# Designing a Minibinder for an Anti-Sigma Factor Antagonist

Target, an anti-sigma factor antagonist from a candidate division KSB1 bacterium: MLFHFYSAEQMMYCETRHENKVLIVSIASHETHFALAHELRTTVFQHIDNGERRMLVDLSRCEFIDSTFLGVLVGSAKKMNAAQGEFKLAGLGRNVRRLLQLTNLNRVFEAYENRQEALAAFYNCREVF

Starting binder, 63 residues: RRRRFDWEELLRQLVEVFKKLTGVSSGATEEAIRAAIKLAEDPESAEKLFAVLVEKIQKYLLR

Co-folded model of the target and the binder:
Amino acid sequence: MLFHFYSAEQMMYCETRHENKVLIVSIASHETHFALAHELRTTVFQHIDNGERRMLVDLSRCEFIDSTFLGVLVGSAKKMNAAQGEFKLAGLGRNVRRLLQLTNLNRVFEAYENRQEALAAFYNCREVF
Amino acid sequence: RRRRFDWEELLRQLVEVFKKLTGVSSGATEEAIRAAIKLAEDPESAEKLFAVLVEKIQKYLLR
Repeated sequence: MLFHFYSAEQMMYCETRHENKVLIVSIASHETHFALAHELRTTVFQHIDNGERRMLVDLSRCEFIDSTFLGVLVGSAKKMNAAQGEFKLAGLGRNVRRLLQLTNLNRVFEAYENRQEALAAFYNCREVF
Repeated sequence: RRRRFDWEELLRQLVEVFKKLTGVSSGATEEAIRAAIKLAEDPESAEKLFAVLVEKIQKYLLR
């Protein structure tokens, strides 16, 4: 195991790491459930309270998201927005994208195909300059 | 900035989607919308409210 930071957190699969000054929260489960949603909320809200202003939730390994988990994502985006930070998603599956469109929640989230594209978006990547 | 993003309008739109999908009459809905807007002023309350609304929409779509 390369991740020495586990000792301070629960056994749930909300894995965190920094990459290029962005806190990446990776969901290492193919399905979400109530306890995982609770862990995500605790992880995200605590980090925002501690000053994180650039956060990416990577859902590329997660095929199904329940409404409780989606609610946590909405609350997280609202909290980060209030802190004038950036909150982005990566790797949304088809079902999640459809639900966001039907509920008009796609306006809340900046979502990207994969982690690399999302990370590039945090850097206001230079065009021709 | 927050000025572009209107959380109250988003919540109204979500409730309107719910109404259209379920056929719920609109009479008490405006009072419920106003209560929901007030309830959702903080992130944790918004989380729970949106979770409930999304759950109901998902269950309707599965019928």

The site was mainly helical. Target Leu70, Val74, Leu99, Leu102, Leu105 and Val108 offered nonpolar surface, bordered by Arg41, Lys78, Asn104 and Arg107. The binder met it chiefly with its first and third helices. All structures and outcomes here are a model's predictions, unverified by experiment. Each design was built on, and compared with, the best so far, called the template.

1. The first design combined Arg2→Phe, Glu47→Ser and Val54→Tyr. Loop residue Arg2 had no steady contact. In helix 3, Glu47 formed a salt bridge with target Arg41 and lay against Gly71 and Val72, while Val54 touched target Ser67 and Leu70. The changes were predicted to weaken binding, and no reliable pose emerged. Serine cannot keep the salt bridge, and tyrosine may have crowded the site.

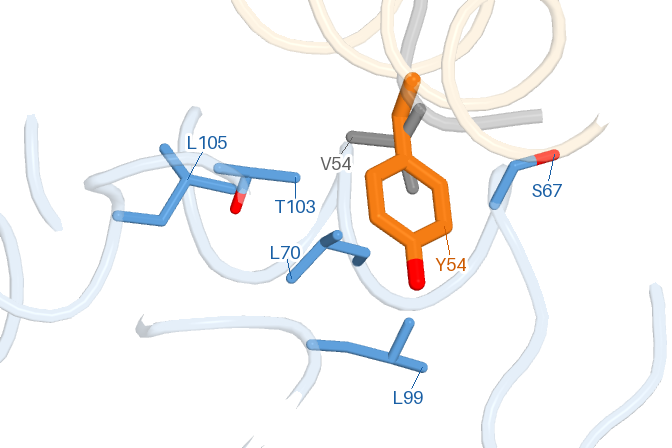
Val54→Tyr near target Ser67, Leu70 and Leu105, with the old side chain gray, the new one orange and target residues blue. Here and below, any dashes link polar atoms that lie close in one sampled model; the discussion ignores those that don't recur across predictions.

2. Gln13→Arg was paired with Glu47→Asn. From helix 1, Gln13 hydrogen-bonded to target Asn104 and Arg107; Glu47 held target Arg41. This pair was expected to hurt, and the binder's placement became uncertain. Either a positive charge beside target Arg107 or the loss of Glu47's negative charge could have been responsible.

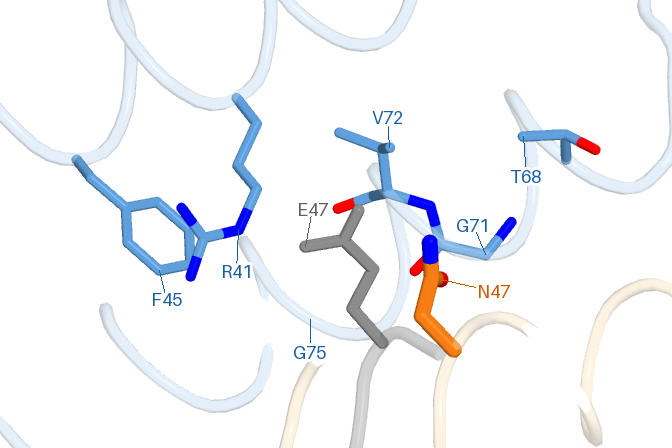
Glu47→Asn near target Arg41, Gly71 and Val72.

3. Phe50→Arg replaced a helix 3 ring that rested on target Val74 and Leu105. Predicted binding weakened greatly, with no dependable pose. Burying a charge against these nonpolar residues probably cost too much, since arginine would give up water without gaining a partner.

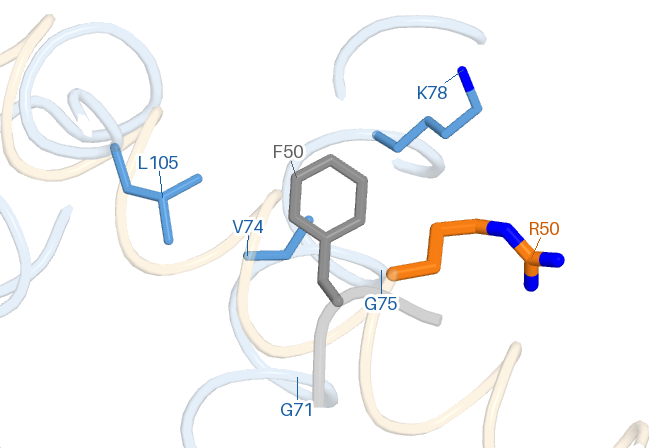
Phe50→Arg near target Val74 and Leu105, with the variant laid onto the earlier design's pose.

4. Gln58→Glu altered a helix 3 residue lying against target Leu99. The change was expected to hurt, and the model could not place the binder with confidence. The two side chains are nearly the same shape, so the likely cause was a charge next to leucine.

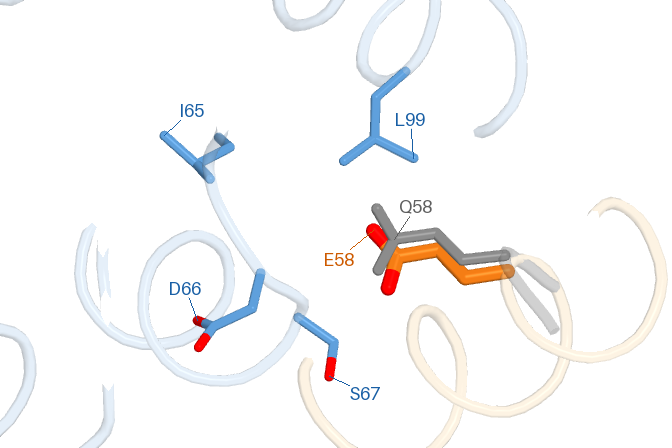
Gln58→Glu near target Asp66, Ser67 and Leu99.

5. Gln13→Val, Ser26→Asp and Pro43→Tyr came together. Gln13 bonded to target Asn104 and Arg107, loop residue Ser26 had no lasting contact, and Pro43, in helix 3, nestled against target Phe45, Gly75 and Lys79. The set was predicted to weaken binding and gave no convincing pose. Tyrosine may have been too bulky for proline's place, though no change was isolated.

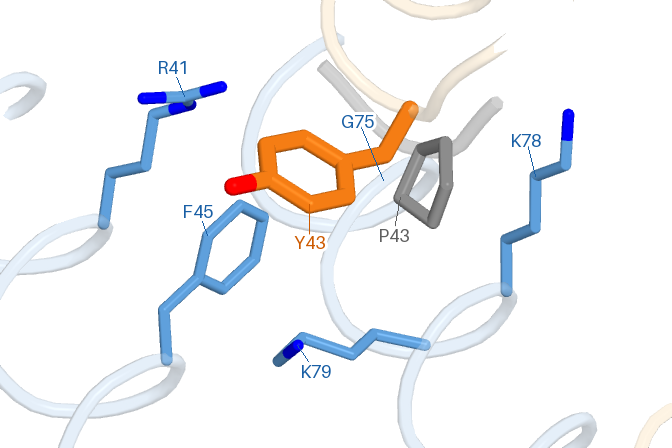
Pro43→Tyr near target Phe45, Gly75 and Lys79.

6. Arg2→Gln removed a charge from a loop position with no regular target partner. Predicted binding was essentially unchanged, and the template stayed. Glutamine only grazed target Glu86, presumably too lightly to matter.

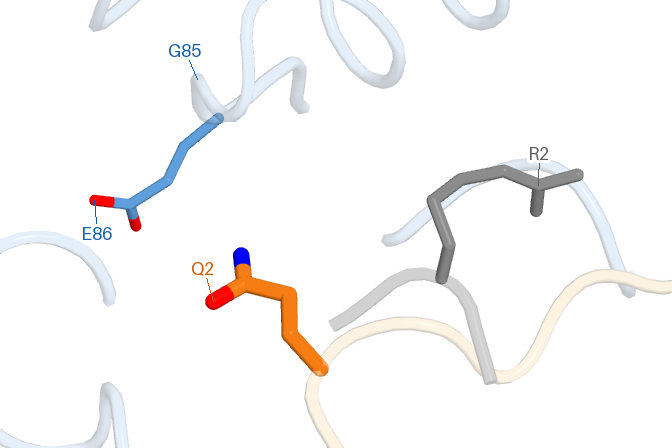
Arg2→Gln near target Gly85 and Glu86, with the old binder laid onto the new pose.

7. Glu47→Arg and Val54→Thr changed the partner of target Arg41 and the residue resting on target Ser67 and Leu70. The design was expected to hurt badly, and its pose was unresolved. Charge reversal probably turned attraction into repulsion, while threonine put a hydroxyl into a largely nonpolar contact.

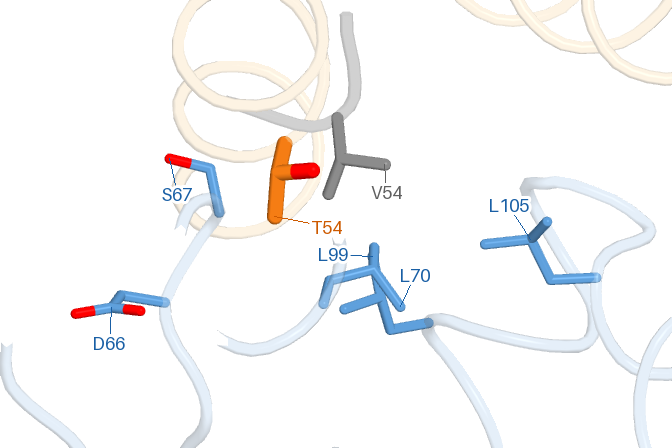
Val54→Thr near target Ser67, Leu70 and Leu105.

8. Next came Glu41→Arg, Ala51→Glu and Val54→Ile. The binder's loop residue Glu41 brushed target Lys78; Ala51, in helix 3, skimmed target Ser67, Thr68 and Gly71; Val54 met target Ser67 and Leu70. Weaker binding was predicted, without a trustworthy pose. The larger helix residues may have lacked room, or the new arginine may have repelled target Lys78.

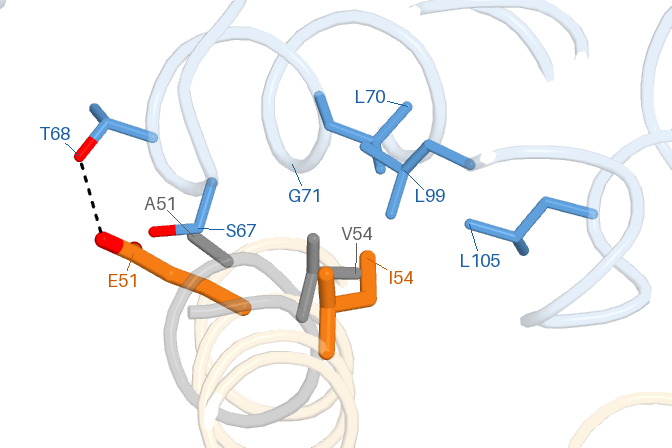
Val54→Ile and Ala51→Glu near target Ser67, Thr68, Leu70 and Gly71.

9. Arg4→Lys accompanied Leu10→Ala. Arg4, in a loop, made no consistent contact, while Leu10, in helix 1, leaned on target Leu105 and Val108. The pair was predicted to strengthen binding greatly and became the template. Lys4 brushed target Asn81 and Gln84, and Ala10 kept only Val108. Binder Val17 now reached target Thr103, while binder Trp7 lost target Val74. A smaller residue may have let helix 1 settle differently, but the two changes were not separated.

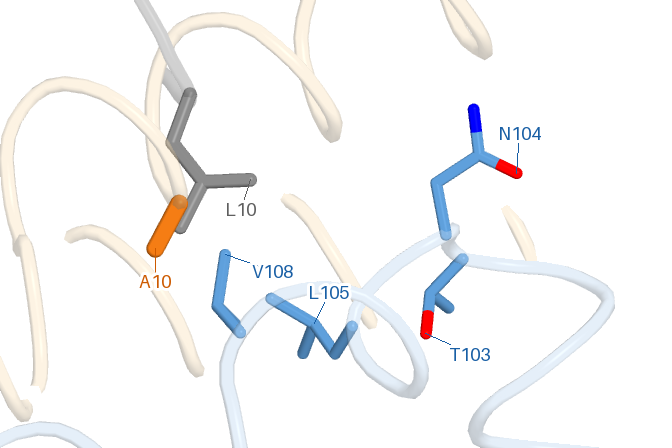
Leu10→Ala near target Leu105 and Val108.

10. Glu47→Asp shortened the side chain that bridged to target Arg41 and touched Gly71 and Val72. This was expected to hurt severely, and no credible pose remained. Because the charge was kept, the result suggested that glutamate's extra methylene was needed for reach and packing.

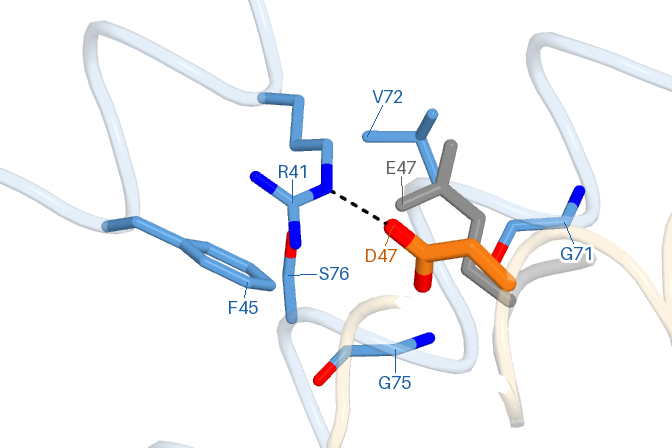
Glu47→Asp near target Arg41, Gly71 and Val72.

11. Phe50→Met exchanged a ring that, in this template, rested only on target Val74. The model predicted stronger binding, and the change was carried forward. Methionine touched target Gly71 as well as Val74, and binder Trp7 regained Val74. A flexible, uncharged chain probably fitted this surface better than either a rigid ring or arginine.

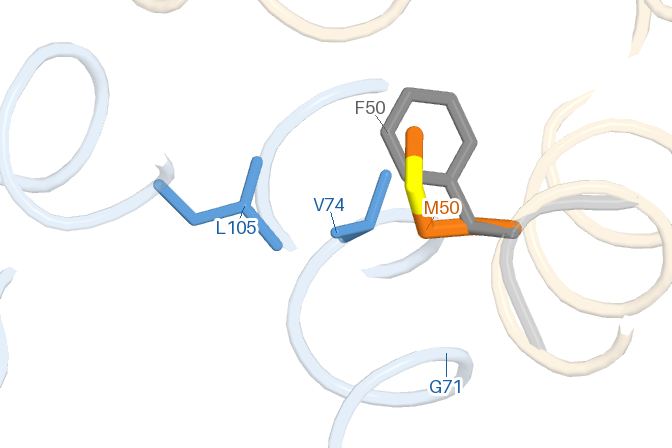
Phe50→Met near target Gly71, Val74 and Leu105.

12. Gln13→Val was tried alone, at a residue that now touched and hydrogen-bonded to target Asn104. It was expected neither to help nor to hurt, and was not kept. Valine lost the hydrogen bond but still lay against Asn104, while binder Met50 reached target Leu105. The added packing may have offset the lost bond.

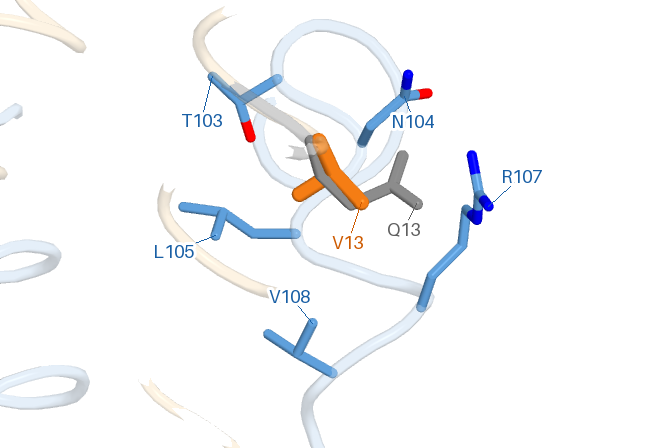
Gln13→Val near target Asn104, Leu105 and Arg107.

13. This design carried Leu14→Val, Val17→Ala and Lys56→Leu. In helix 1, Leu14 touched target Thr103 and Leu105, and Val17 touched target Thr103 and Asn104; Lys56, in helix 3, had no steady contact. The trio was predicted to strengthen binding and became the template. Val14 kept Leu105, Ala17 kept both partners, and Leu56 stayed off the interface. Binder Gln13 gained a backbone hydrogen bond with target Asn104, binder Met50 reached target Leu105, and binder Arg2 met target Cys125. Smaller side chains may have let helix 1 approach more closely, though credit belonged to the group.

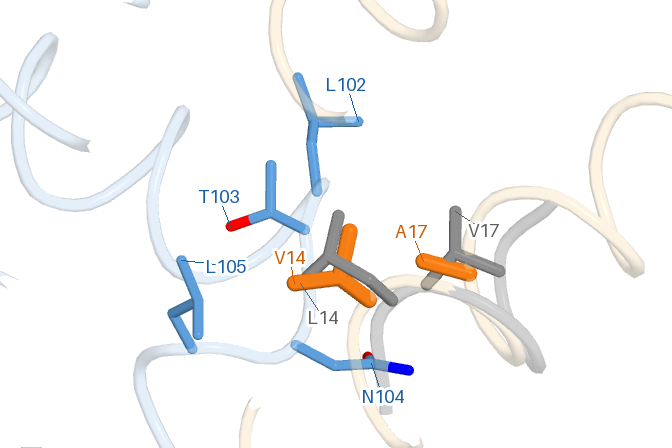
Val17→Ala and Leu14→Val near target Thr103, Asn104 and Leu105.

14. Gln13→Val was combined with Asp42→Ser and Ala46→Val. Gln13 hydrogen-bonded to target Asn104 and Arg107, loop residue Asp42 grazed target Lys78, and Ala46, in helix 3, sat against that lysine. Much weaker binding was predicted. Val13 touched both former partners but kept only the backbone bond, Ser42 lost contact, and Val46 added target Val74. Binder Glu16 gained a salt bridge with target Arg107, but binder Arg2 and Met50 lost target Cys125 and Leu105, respectively. Lost polar bonds and a shifted fit may both have contributed.

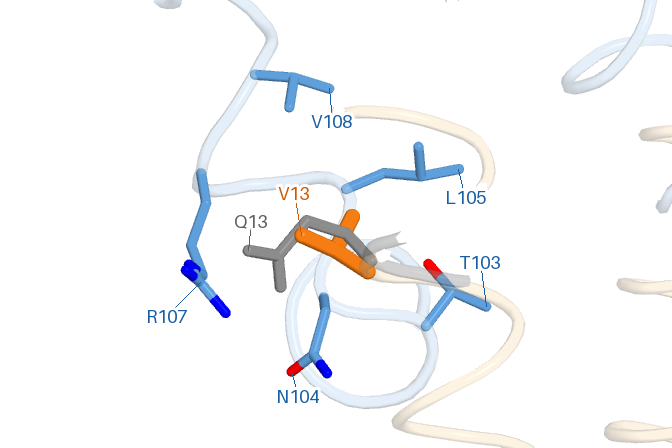
Gln13→Val near target Asn104, Arg107 and Val108.

15. Gln13→Ile, Ala51→Leu and Val54→Ile were made together. Gln13 bonded to target Asn104 and Arg107, Ala51 skimmed target Ser67, Thr68 and Gly71, and Val54 touched target Ser67, Leu70 and Thr103. The combination was expected to hurt considerably and left the pose in doubt. As in design 8, enlarging positions 51 and 54 may have crowded the target helix; isoleucine also lacked Gln13's side-chain hydrogen bonds.

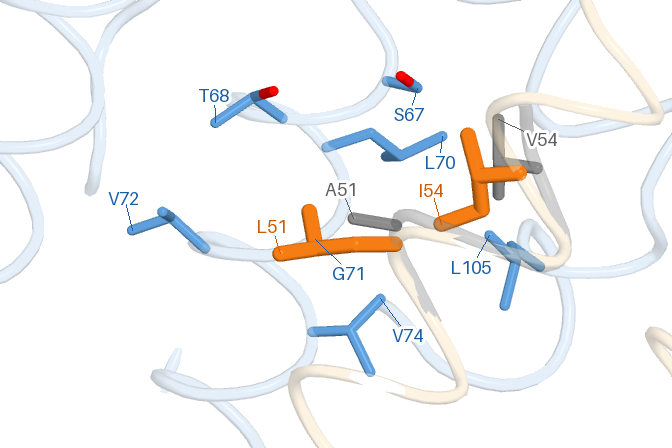
Val54→Ile and Ala51→Leu near target Ser67, Thr68, Leu70 and Gly71.

16. Ala46→Val, on its own, enlarged the residue against target Lys78. It was predicted to weaken binding. Valine added target Val74, and binder Ile57 reached target Leu102, but binder Arg2 and Met50 again lost target Cys125 and Leu105. The branched side chain probably nudged the binder out of position, which could explain part of design 14's larger drop.

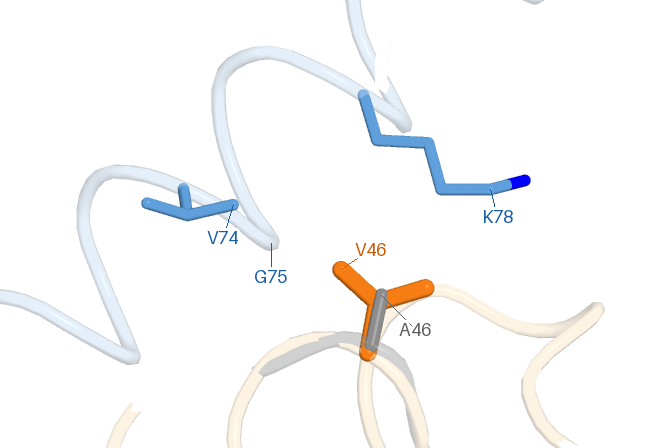
Ala46→Val near target Val74, Gly75 and Lys78.

Design 13 was the best overall, with a confidently modelled interface and much stronger predicted binding than the start. It carried Arg4→Lys, Leu10→Ala, Leu14→Val, Val17→Ala, Phe50→Met and Lys56→Leu.

Final binder: RRRKFDWEEALRQVVEAFKKLTGVSSGATEEAIRAAIKLAEDPESAEKLMAVLVELIQKYLLR

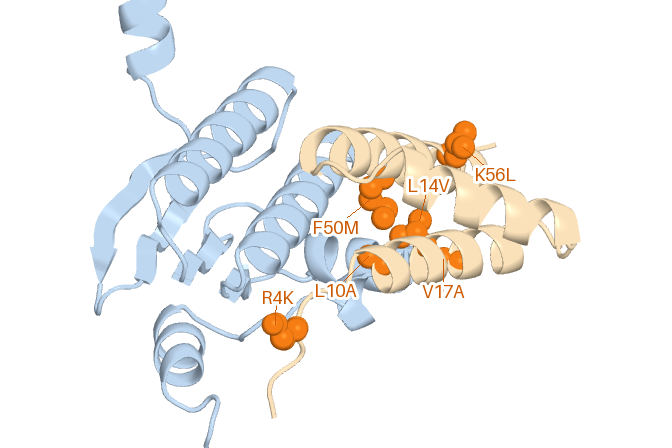
The final complex, with the target pale blue, the binder pale orange and side chains that differ from the start as orange spheres.

For this target, the predictions favored a close fit over added bulk. On helix 3, they favored Glu47, with both the charge and the length to meet target Arg41; flexible, nonpolar Met50 against target Gly71, Val74 and Leu105; small Ala46 beside target Lys78; and neutral Gln58 by target Leu99. Compact Pro43, Ala51 and Val54 also seemed preferable, although these were only changed in combinations.

On helix 1, the predictions favored small nonpolar residues at positions 10, 14 and 17, facing target Thr103, Asn104, Leu105 and Val108, again on evidence from grouped changes. Gln13 supplied hydrogen bonds to target Asn104 and Arg107, though valine was tolerated in one template. Binder Phe5 and Trp7, never varied, covered target Val74 and Lys78. The predictions argued against shortening Glu47 or removing its negative charge, placing arginine at 50 or glutamate at 58, and enlarging the small residues where helix 3 met the target.